# Side-chain swaps in a minibinder against a Fis family regulator

The surface covered by the binder lay mostly along the helical N-terminal stretch of the target, a Fis family transcriptional regulator from Nesterenkonia. Aromatic and aliphatic side chains there formed a long nonpolar strip, interspersed with glutamates and glutamines.

Target sequence: MRWEALFADLETQLEAAQTAEFNAALAEASRLEASRVEFAERLRAHRHRELGLHVWGGQRLDVRIEAVGSDWLSGALPQHSVLVPLRSILAVEGMARAAARSEPSAARRRLGIMAPLRSLARDRAQVSVIGVHGLLAAGLIATAGRDFVDIVPVSAEGRSRADAGRAARTIPLHAVAWFRGEGPDLD

Starting design, 91 residues: SAAIVRRLNDRLLELAEEVGVVPPPATVPIDSDVYDEIVAETERKFARMAELEARLGPAAEDDPEYQRLMREQIELFLRRVRIMQALEASQ

Backbone model:
Amino acid sequence: MRWEALFADLETQLEAAQTAEFNAALAEASRLEASRVEFAERLRAHRHRELGLHVWGGQRLDVRIEAVGSDWLSGALPQHSVLVPLRSILAVEGMARAAARSEPSAARRRLGIMAPLRSLARDRAQVSVIGVHGLLAAGLIATAGRDFVDIVPVSAEGRSRADAGRAARTIPLHAVAWFRGEGPDLD
Amino acid sequence: SAAIVRRLNDRLLELAEEVGVVPPPATVPIDSDVYDEIVAETERKFARMAELEARLGPAAEDDPEYQRLMREQIELFLRRVRIMQALEASQ
């Protein structure tokens, strides 16, 4: 009885505030907010959460998101770290509605995929480079160029520069669906 | 209408403290689908509370389901008010 009368009064006051002008303004603000959220920003809001990524080659990756750059994301599978170019993502499952925005993205913190690739090269991380039809190369990153990577098989270690270069496989980044690391993470 | 929303917020926060409801975050996304779902959920919970009141009369206030619904309603009203406040601040 007490609560019924109280909630009825509160609802009446809320309805008085919920005018046609409020409803129109809410719809417009909702559209504007949704139109300003980029795909990378929406992914970044899911940091430390698991998303289902459908990537080139018909693969689905259940990735716990750890970092999102301007054109890539990094994260974890159960037994591997991963680095995924955003362009290879065809669909995402498990995203929350664009309702929960914790912070705006800092434009200056948007590093391209070269940053994590160069970090992997410095750390001599072993990686598998996966394309639309499967494995493209496996080994160490010898060169992370603007739009390509050179992968050298571990068996080529200790050879001359020319011999190691001939053993390298050059892969254009546009052919890469994702990188699978053997290490703990790709931060 | 800003004065109405502020008064509602103050009133709801007092109720939340009285009944042990943790207020929702002050920063909330402005999303019309979320707002409509909150309204629909409050209406479903009102209907359930009315059923309990009709069956139990004054004893409804001691019923555990009724008490849970009452606390959930306070939280949902606070979420509606937070969206209204976020909209006002976005202008």

All structures were computed, and each swap's effect was judged from a prediction of the interface rather than measured. Every round changed one binder residue in the incumbent, the best design up to that point.

## Round 1: E61Q

Glu61, in the binder's third helix, hydrogen-bonded to the backbone of target Arg2 and rested against Trp3. Glutamine left predicted binding about the same and was not kept. It only grazed target Met1 and Arg2, suggesting that the original contacts contributed little.

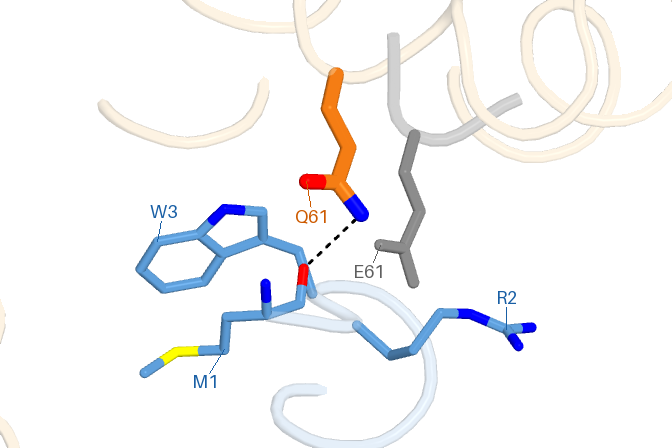
E61Q beside target Met1, Arg2 and Trp3, with the old side chain gray, the new one orange and target residues blue. Only one of the repeated predictions is pictured each time, with dashes for its possible hydrogen bonds; the text goes by what most predictions agree on, which may be fewer bonds.

## Round 2: D33R

Asp33, in the binder's second helix, formed a salt bridge with target Arg97. Reversing its charge made neither a better nor a poorer predicted binder, so the incumbent stood. Arg33 found no lasting partner, and the bridge appeared dispensable.

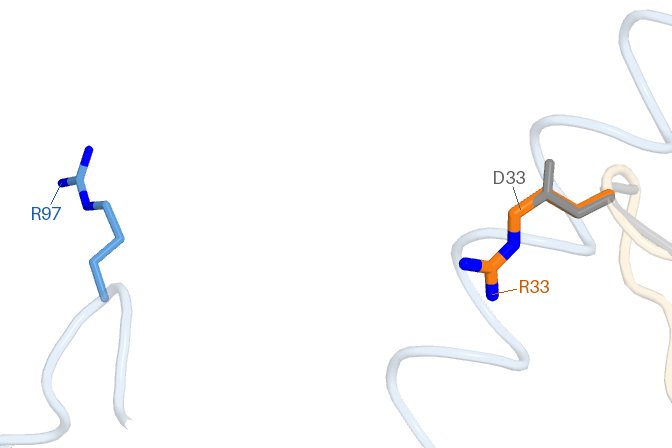
D33R with target Arg97.

## Round 3: Y66M

Tyr66, in the binder's fourth helix, lay against target Trp3. The methionine variant was a comparable predicted binder and was set aside. Met66 still touched Trp3, while binder Leu15 and Val19 lost that ring and Glu61 lost its hydrogen bond. A new contact between binder Leu12 and target Leu10 may have compensated.

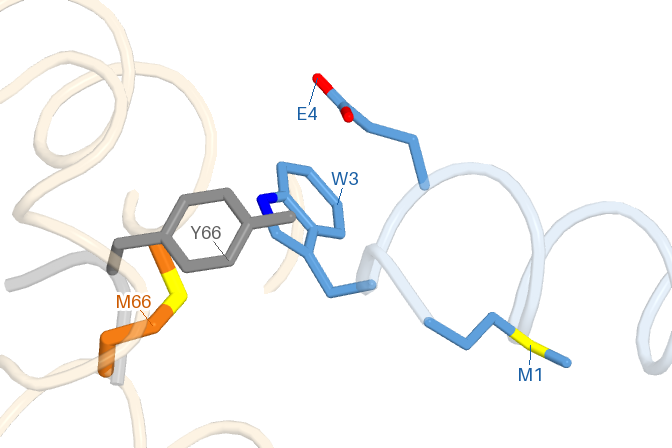
Y66M near target Met1, Trp3 and Glu4.

## Round 4: Y66N

Small, polar asparagine next replaced the same tyrosine beside target Trp3. Predicted binding hardly moved, and tyrosine stayed. Asn66 made no consistent contact, binder Leu15 and Glu61 parted from Trp3, and Glu61 again lost its hydrogen bond. Both swaps implied that position 66 did not need an aromatic ring.

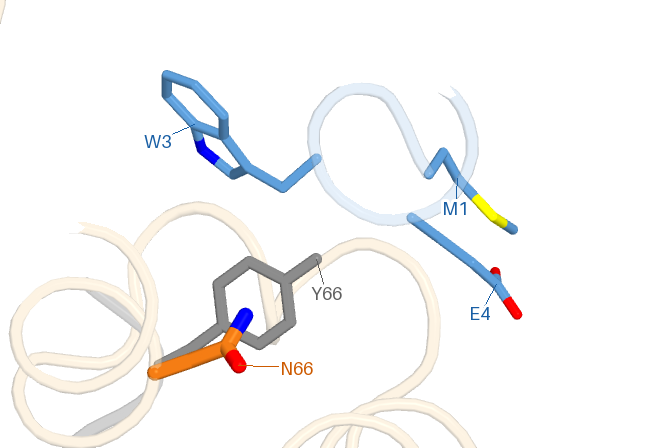
Y66N near target Met1, Trp3 and Glu4.

## Round 5: E43R

Glu43, in the binder's second helix, had no regular partner on the target. Arginine gave a better predicted binder, which became the incumbent. Arg43 only brushed target Glu15, while binder Phe46 gained contacts with target Glu4 and Ala8. Binder Glu61 lost its contact with target Trp3, as did Met84 with target Gln18. Exchanging negative charge for positive near the target's glutamates probably helped, since electrostatic attraction does not require close packing.

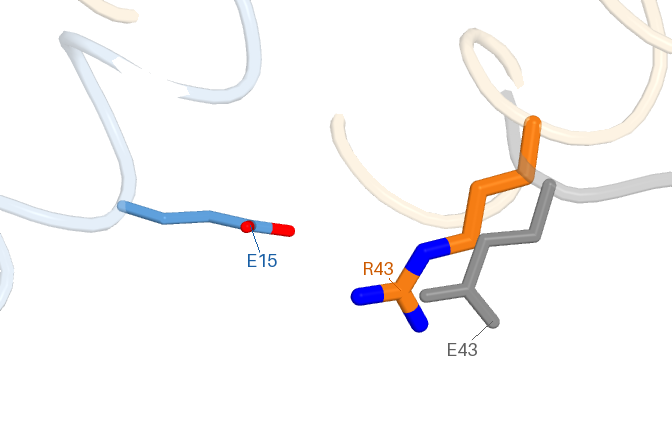
E43R with target Glu15.

## Round 6: I30E

Ile30, in the loop before the binder's second helix, leaned on target Ala29. With glutamate there, the design was a far poorer predicted binder and was dropped. It could not be placed reliably on the target, so its contacts were unknown. One plausible cost was stripping water from a charged group at a nonpolar contact.

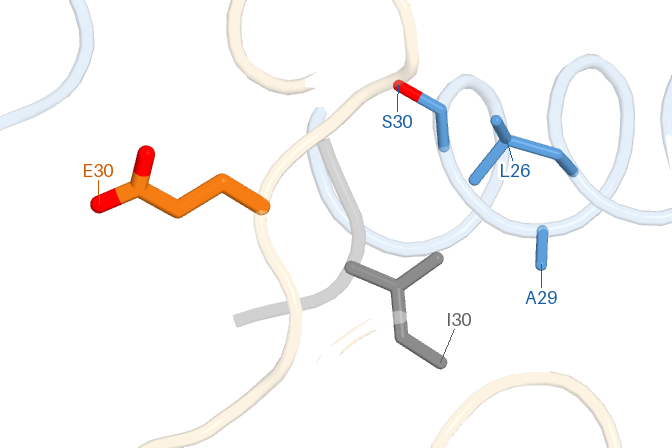
I30E superimposed on the earlier design's pose, with target Leu26, Ala29 and Ser30.

## Round 7: D31E

Asp31, next along the binder's loop, made glancing contact with target Ser30. Lengthening it to glutamate produced a poorer predicted binder, and aspartate was retained. The modelled arrangement was too uncertain for contacts to explain the loss. With charge unchanged, the loop may have depended on aspartate's shorter reach.

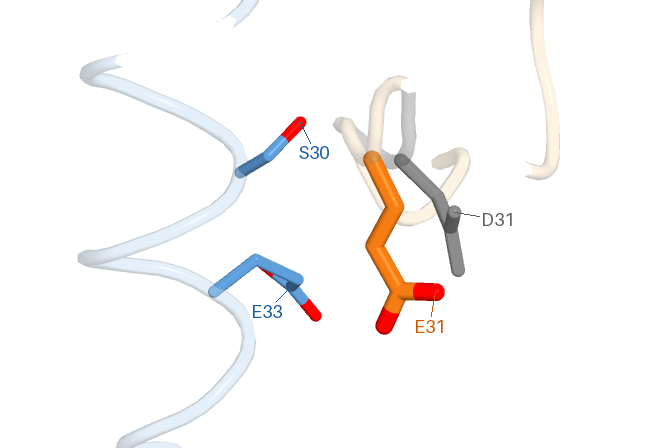
D31E near target Ser30 and Glu33.

## Round 8: E53Q

Glu53, in the binder's second helix, sat against target Glu4, bringing like charges together. The neutral amide made no appreciable difference to predicted binding and was not adopted. Gln53 still touched Glu4, so any repulsion it relieved was probably mild.

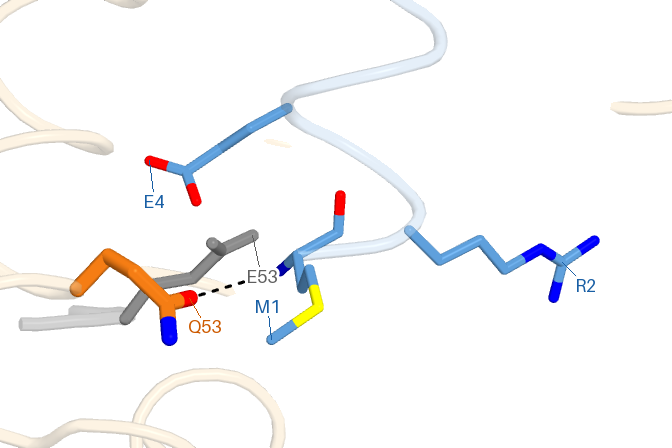
E53Q beside target Met1, Arg2 and Glu4.

## Round 9: F46N

Phe46, in the binder's second helix, covered target Glu4, Phe7 and Ala8. The asparagine variant was a better predicted binder, and the swap was carried forward with E43R. Asn46 gave up Phe7 and Ala8 but hydrogen-bonded to both the backbone and side chain of Glu4. A small amide may have suited this polar edge better than a bulky ring.

Other shifts complicated that reading. Binder Arg7 gained a hydrogen bond to target Gln13, and binder Leu12 and Met49 reached target Leu10 and Glu4, respectively. Binder Arg11 lost a salt bridge to target Asp9, and Glu61 lost its bond to target Arg2.

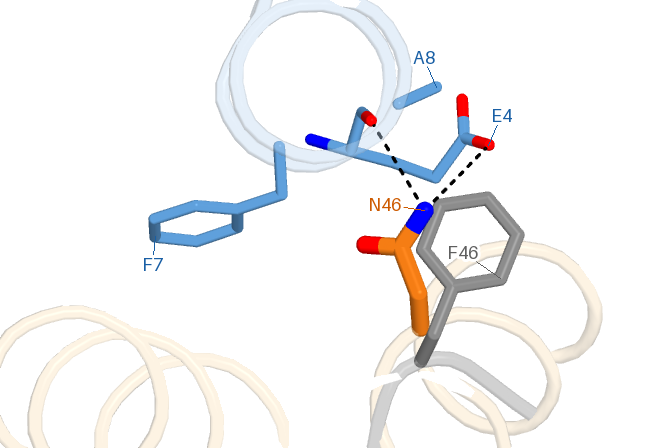
F46N with target Glu4, Phe7 and Ala8.

## Round 10: L87M

Leu87, late in the binder's fourth helix, nestled against target Phe22, Ala25 and Leu26. Methionine made a poorer predicted binder, leaving the incumbent in place. Met87 kept those partners and added target Ala29, while binder Ser1 reached target Ala17. The added contacts did not explain the decline, though a longer, more flexible side chain may have been costlier to hold still.

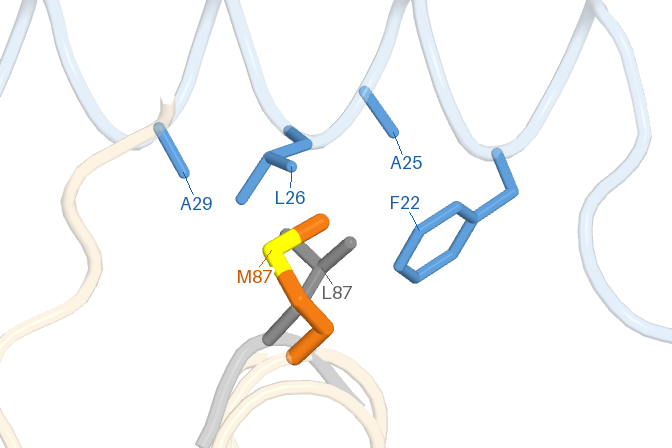
L87M against target Phe22, Ala25, Leu26 and Ala29.

## Round 11: L87E

Glutamate then replaced Leu87 on the same nonpolar target patch. The result was a far poorer predicted binder, and it was discarded. No dependable arrangement of the complex emerged, but a carboxylate would be expected to fare badly among side chains offering it no hydrogen bonds.

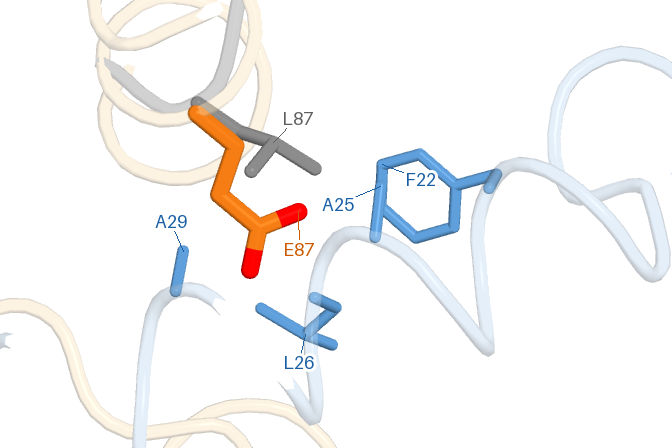
L87E superimposed on the earlier design's pose, with target Phe22, Ala25, Leu26 and Ala29.

## Round 12: I30E

Binder Ile30, the loop's contact with target Ala29, was swapped for glutamate again, now with Asn46 present. This too was a much poorer predicted binder, and isoleucine stayed. Placement was again uncertain. The same result in both backgrounds suggested that the position itself tolerated glutamate badly.

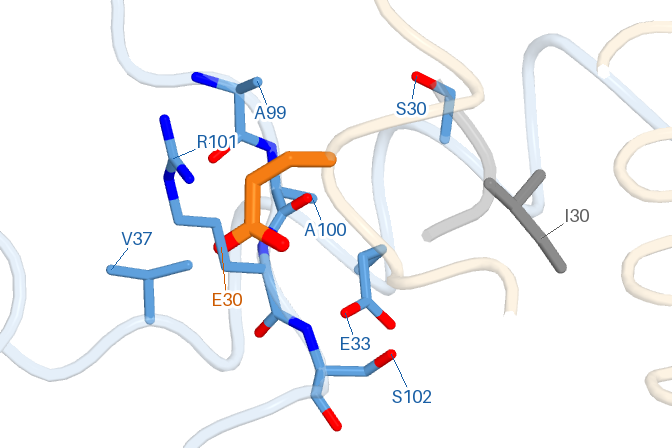
I30E superimposed on the earlier design's pose, with target Ser30, Glu33, Val37 and Ala99 through Ser102.

## Round 13: L87V

Shorter, branched valine took the place of binder Leu87 against target Phe22, Ala25 and Leu26. A better predicted binder resulted and took over as incumbent. Val87 kept the same partners, although binder Arg7 lost its hydrogen bond to target Gln13. Taken with the methionine and glutamate results, this suggested a patch best matched by a compact nonpolar side chain.

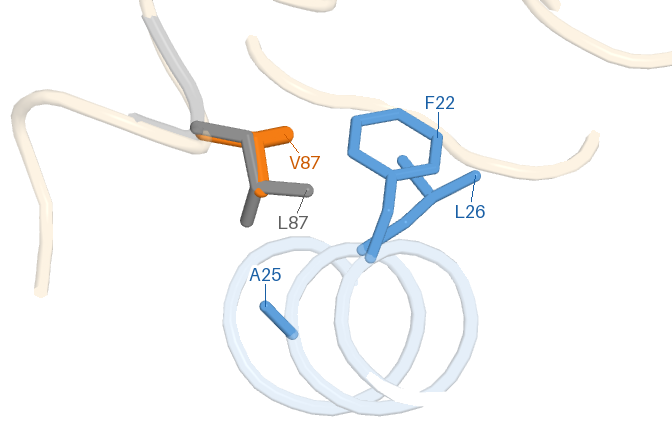
L87V with target Phe22, Ala25 and Leu26, the old binder superimposed on the new pose.

## Round 14: A50Y

Ala50, in the binder's second helix, touched target Glu4. Tyrosine yielded an equivalent predicted binder and was not retained. The ring still met only Glu4, so the site seemed to have room for bulk without rewarding it.

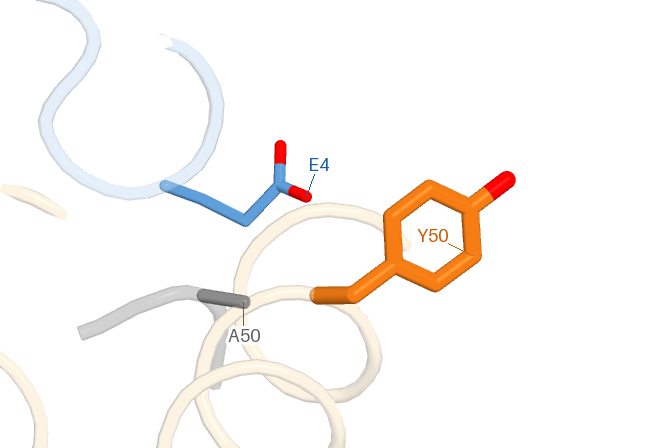
A50Y with target Glu4.

## Round 15: R43K

By this stage, binder Arg43 formed salt bridges with target Glu11 and Glu15. Predicted binding held level with lysine, and arginine remained. Lys43 kept the bridge to Glu15 and lay against Glu11. Since both bases served where glutamate had done less well, charge probably mattered more than exact shape.

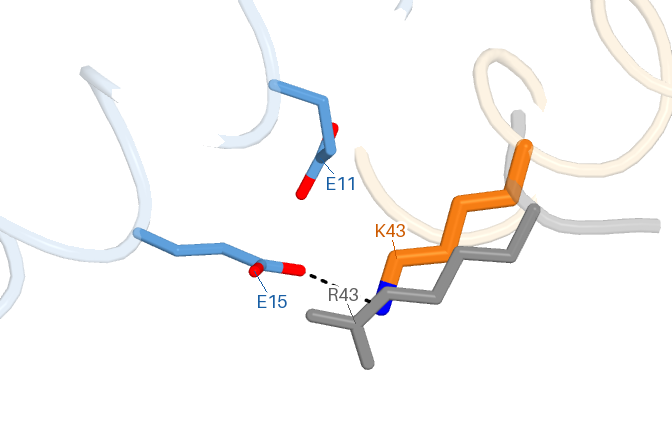
R43K with target Glu11 and Glu15.

## Round 16: L8V

Leu8, in the binder's first helix, rested on target Gln13 and Leu14. Valine made the design a better predicted binder and joined the incumbent. Val8 retained both partners and added target Leu10, while binder Ile4 gained target Gln13. The shorter side chain may have let the helices settle more snugly together.

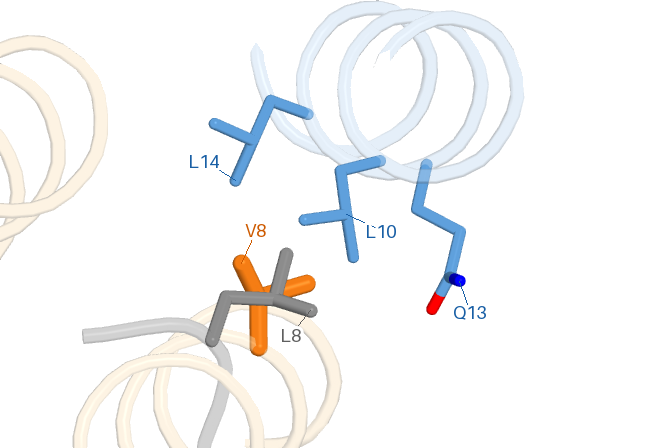
L8V against target Leu10, Gln13 and Leu14.

## Round 17: L15I

Leu15, farther along the binder's first helix, contacted target Trp3 and Leu6. Its isomer gave a similar predicted binder and was not taken up. Ile15 kept Trp3 but lost Leu6, and binder Ile74 also slipped off Trp3. This cluster apparently tolerated some repacking.

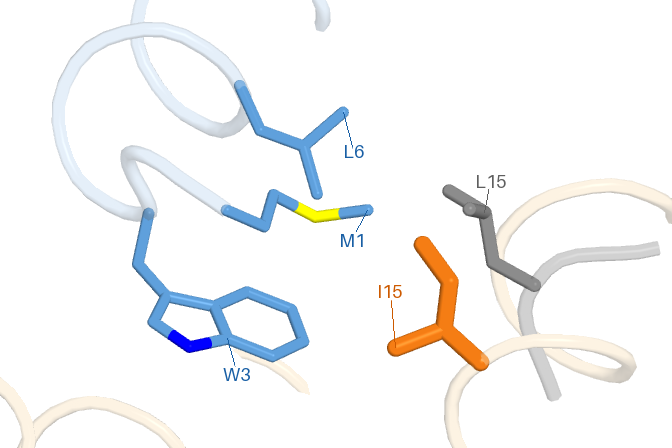
L15I near target Met1, Trp3 and Leu6.

## The design with L8V, E43R, F46N and L87V

The best design overall was the incumbent from round 16. Carrying these four swaps, it was a far better predicted binder than the start, and its interface was modelled with confidence.

Final sequence: SAAIVRRVNDRLLELAEEVGVVPPPATVPIDSDVYDEIVAETRRKNARMAELEARLGPAAEDDPEYQRLMREQIELFLRRVRIMQAVEASQ

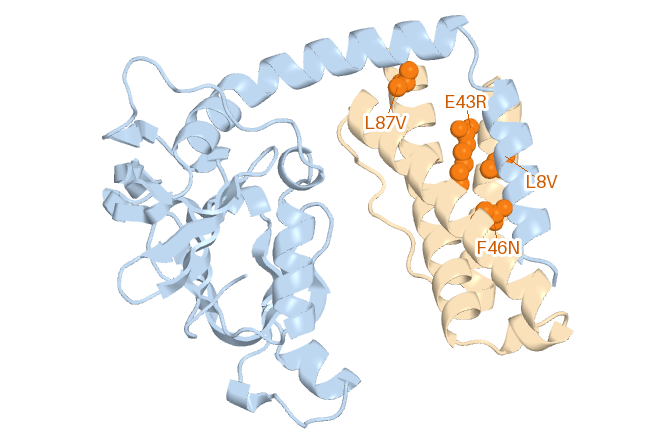
The whole final complex, with the target pale blue, the binder pale orange and side chains that differ from the start as orange spheres.

## What this target wants from a binder

The predictions favored nonpolar cover along the target's helical strip. Binder Leu15, Val19, Met70 and Ile74 gathered around target Trp3, and binder Phe77 spanned target Phe7, Leu10 and Leu14. Binder Tyr35 and Met84 met target Phe22. Among polar contacts, binder Tyr35 and Arg80 hydrogen-bonded to target Gln18, Arg80 paired with target Glu11, and binder Ser32 bonded to target Ser30. Of these binder residues only Leu15 was varied, so their importance was inferred from the structure alone.

Among tested binder positions, the predictions favored compact valines at 8 and 87, a positive charge at 43 facing target Glu11 and Glu15, and a small hydrogen-bonding amide at 46 beside target Glu4. They also favored keeping Ile30 and Asp31 in the binder's loop, and were indifferent to the swaps tried at 15, 33, 50, 53, 61 and 66. They weighed against the longer Glu31 and Met87, and most heavily against glutamate at 30 or 87, where the binder met nonpolar target surface.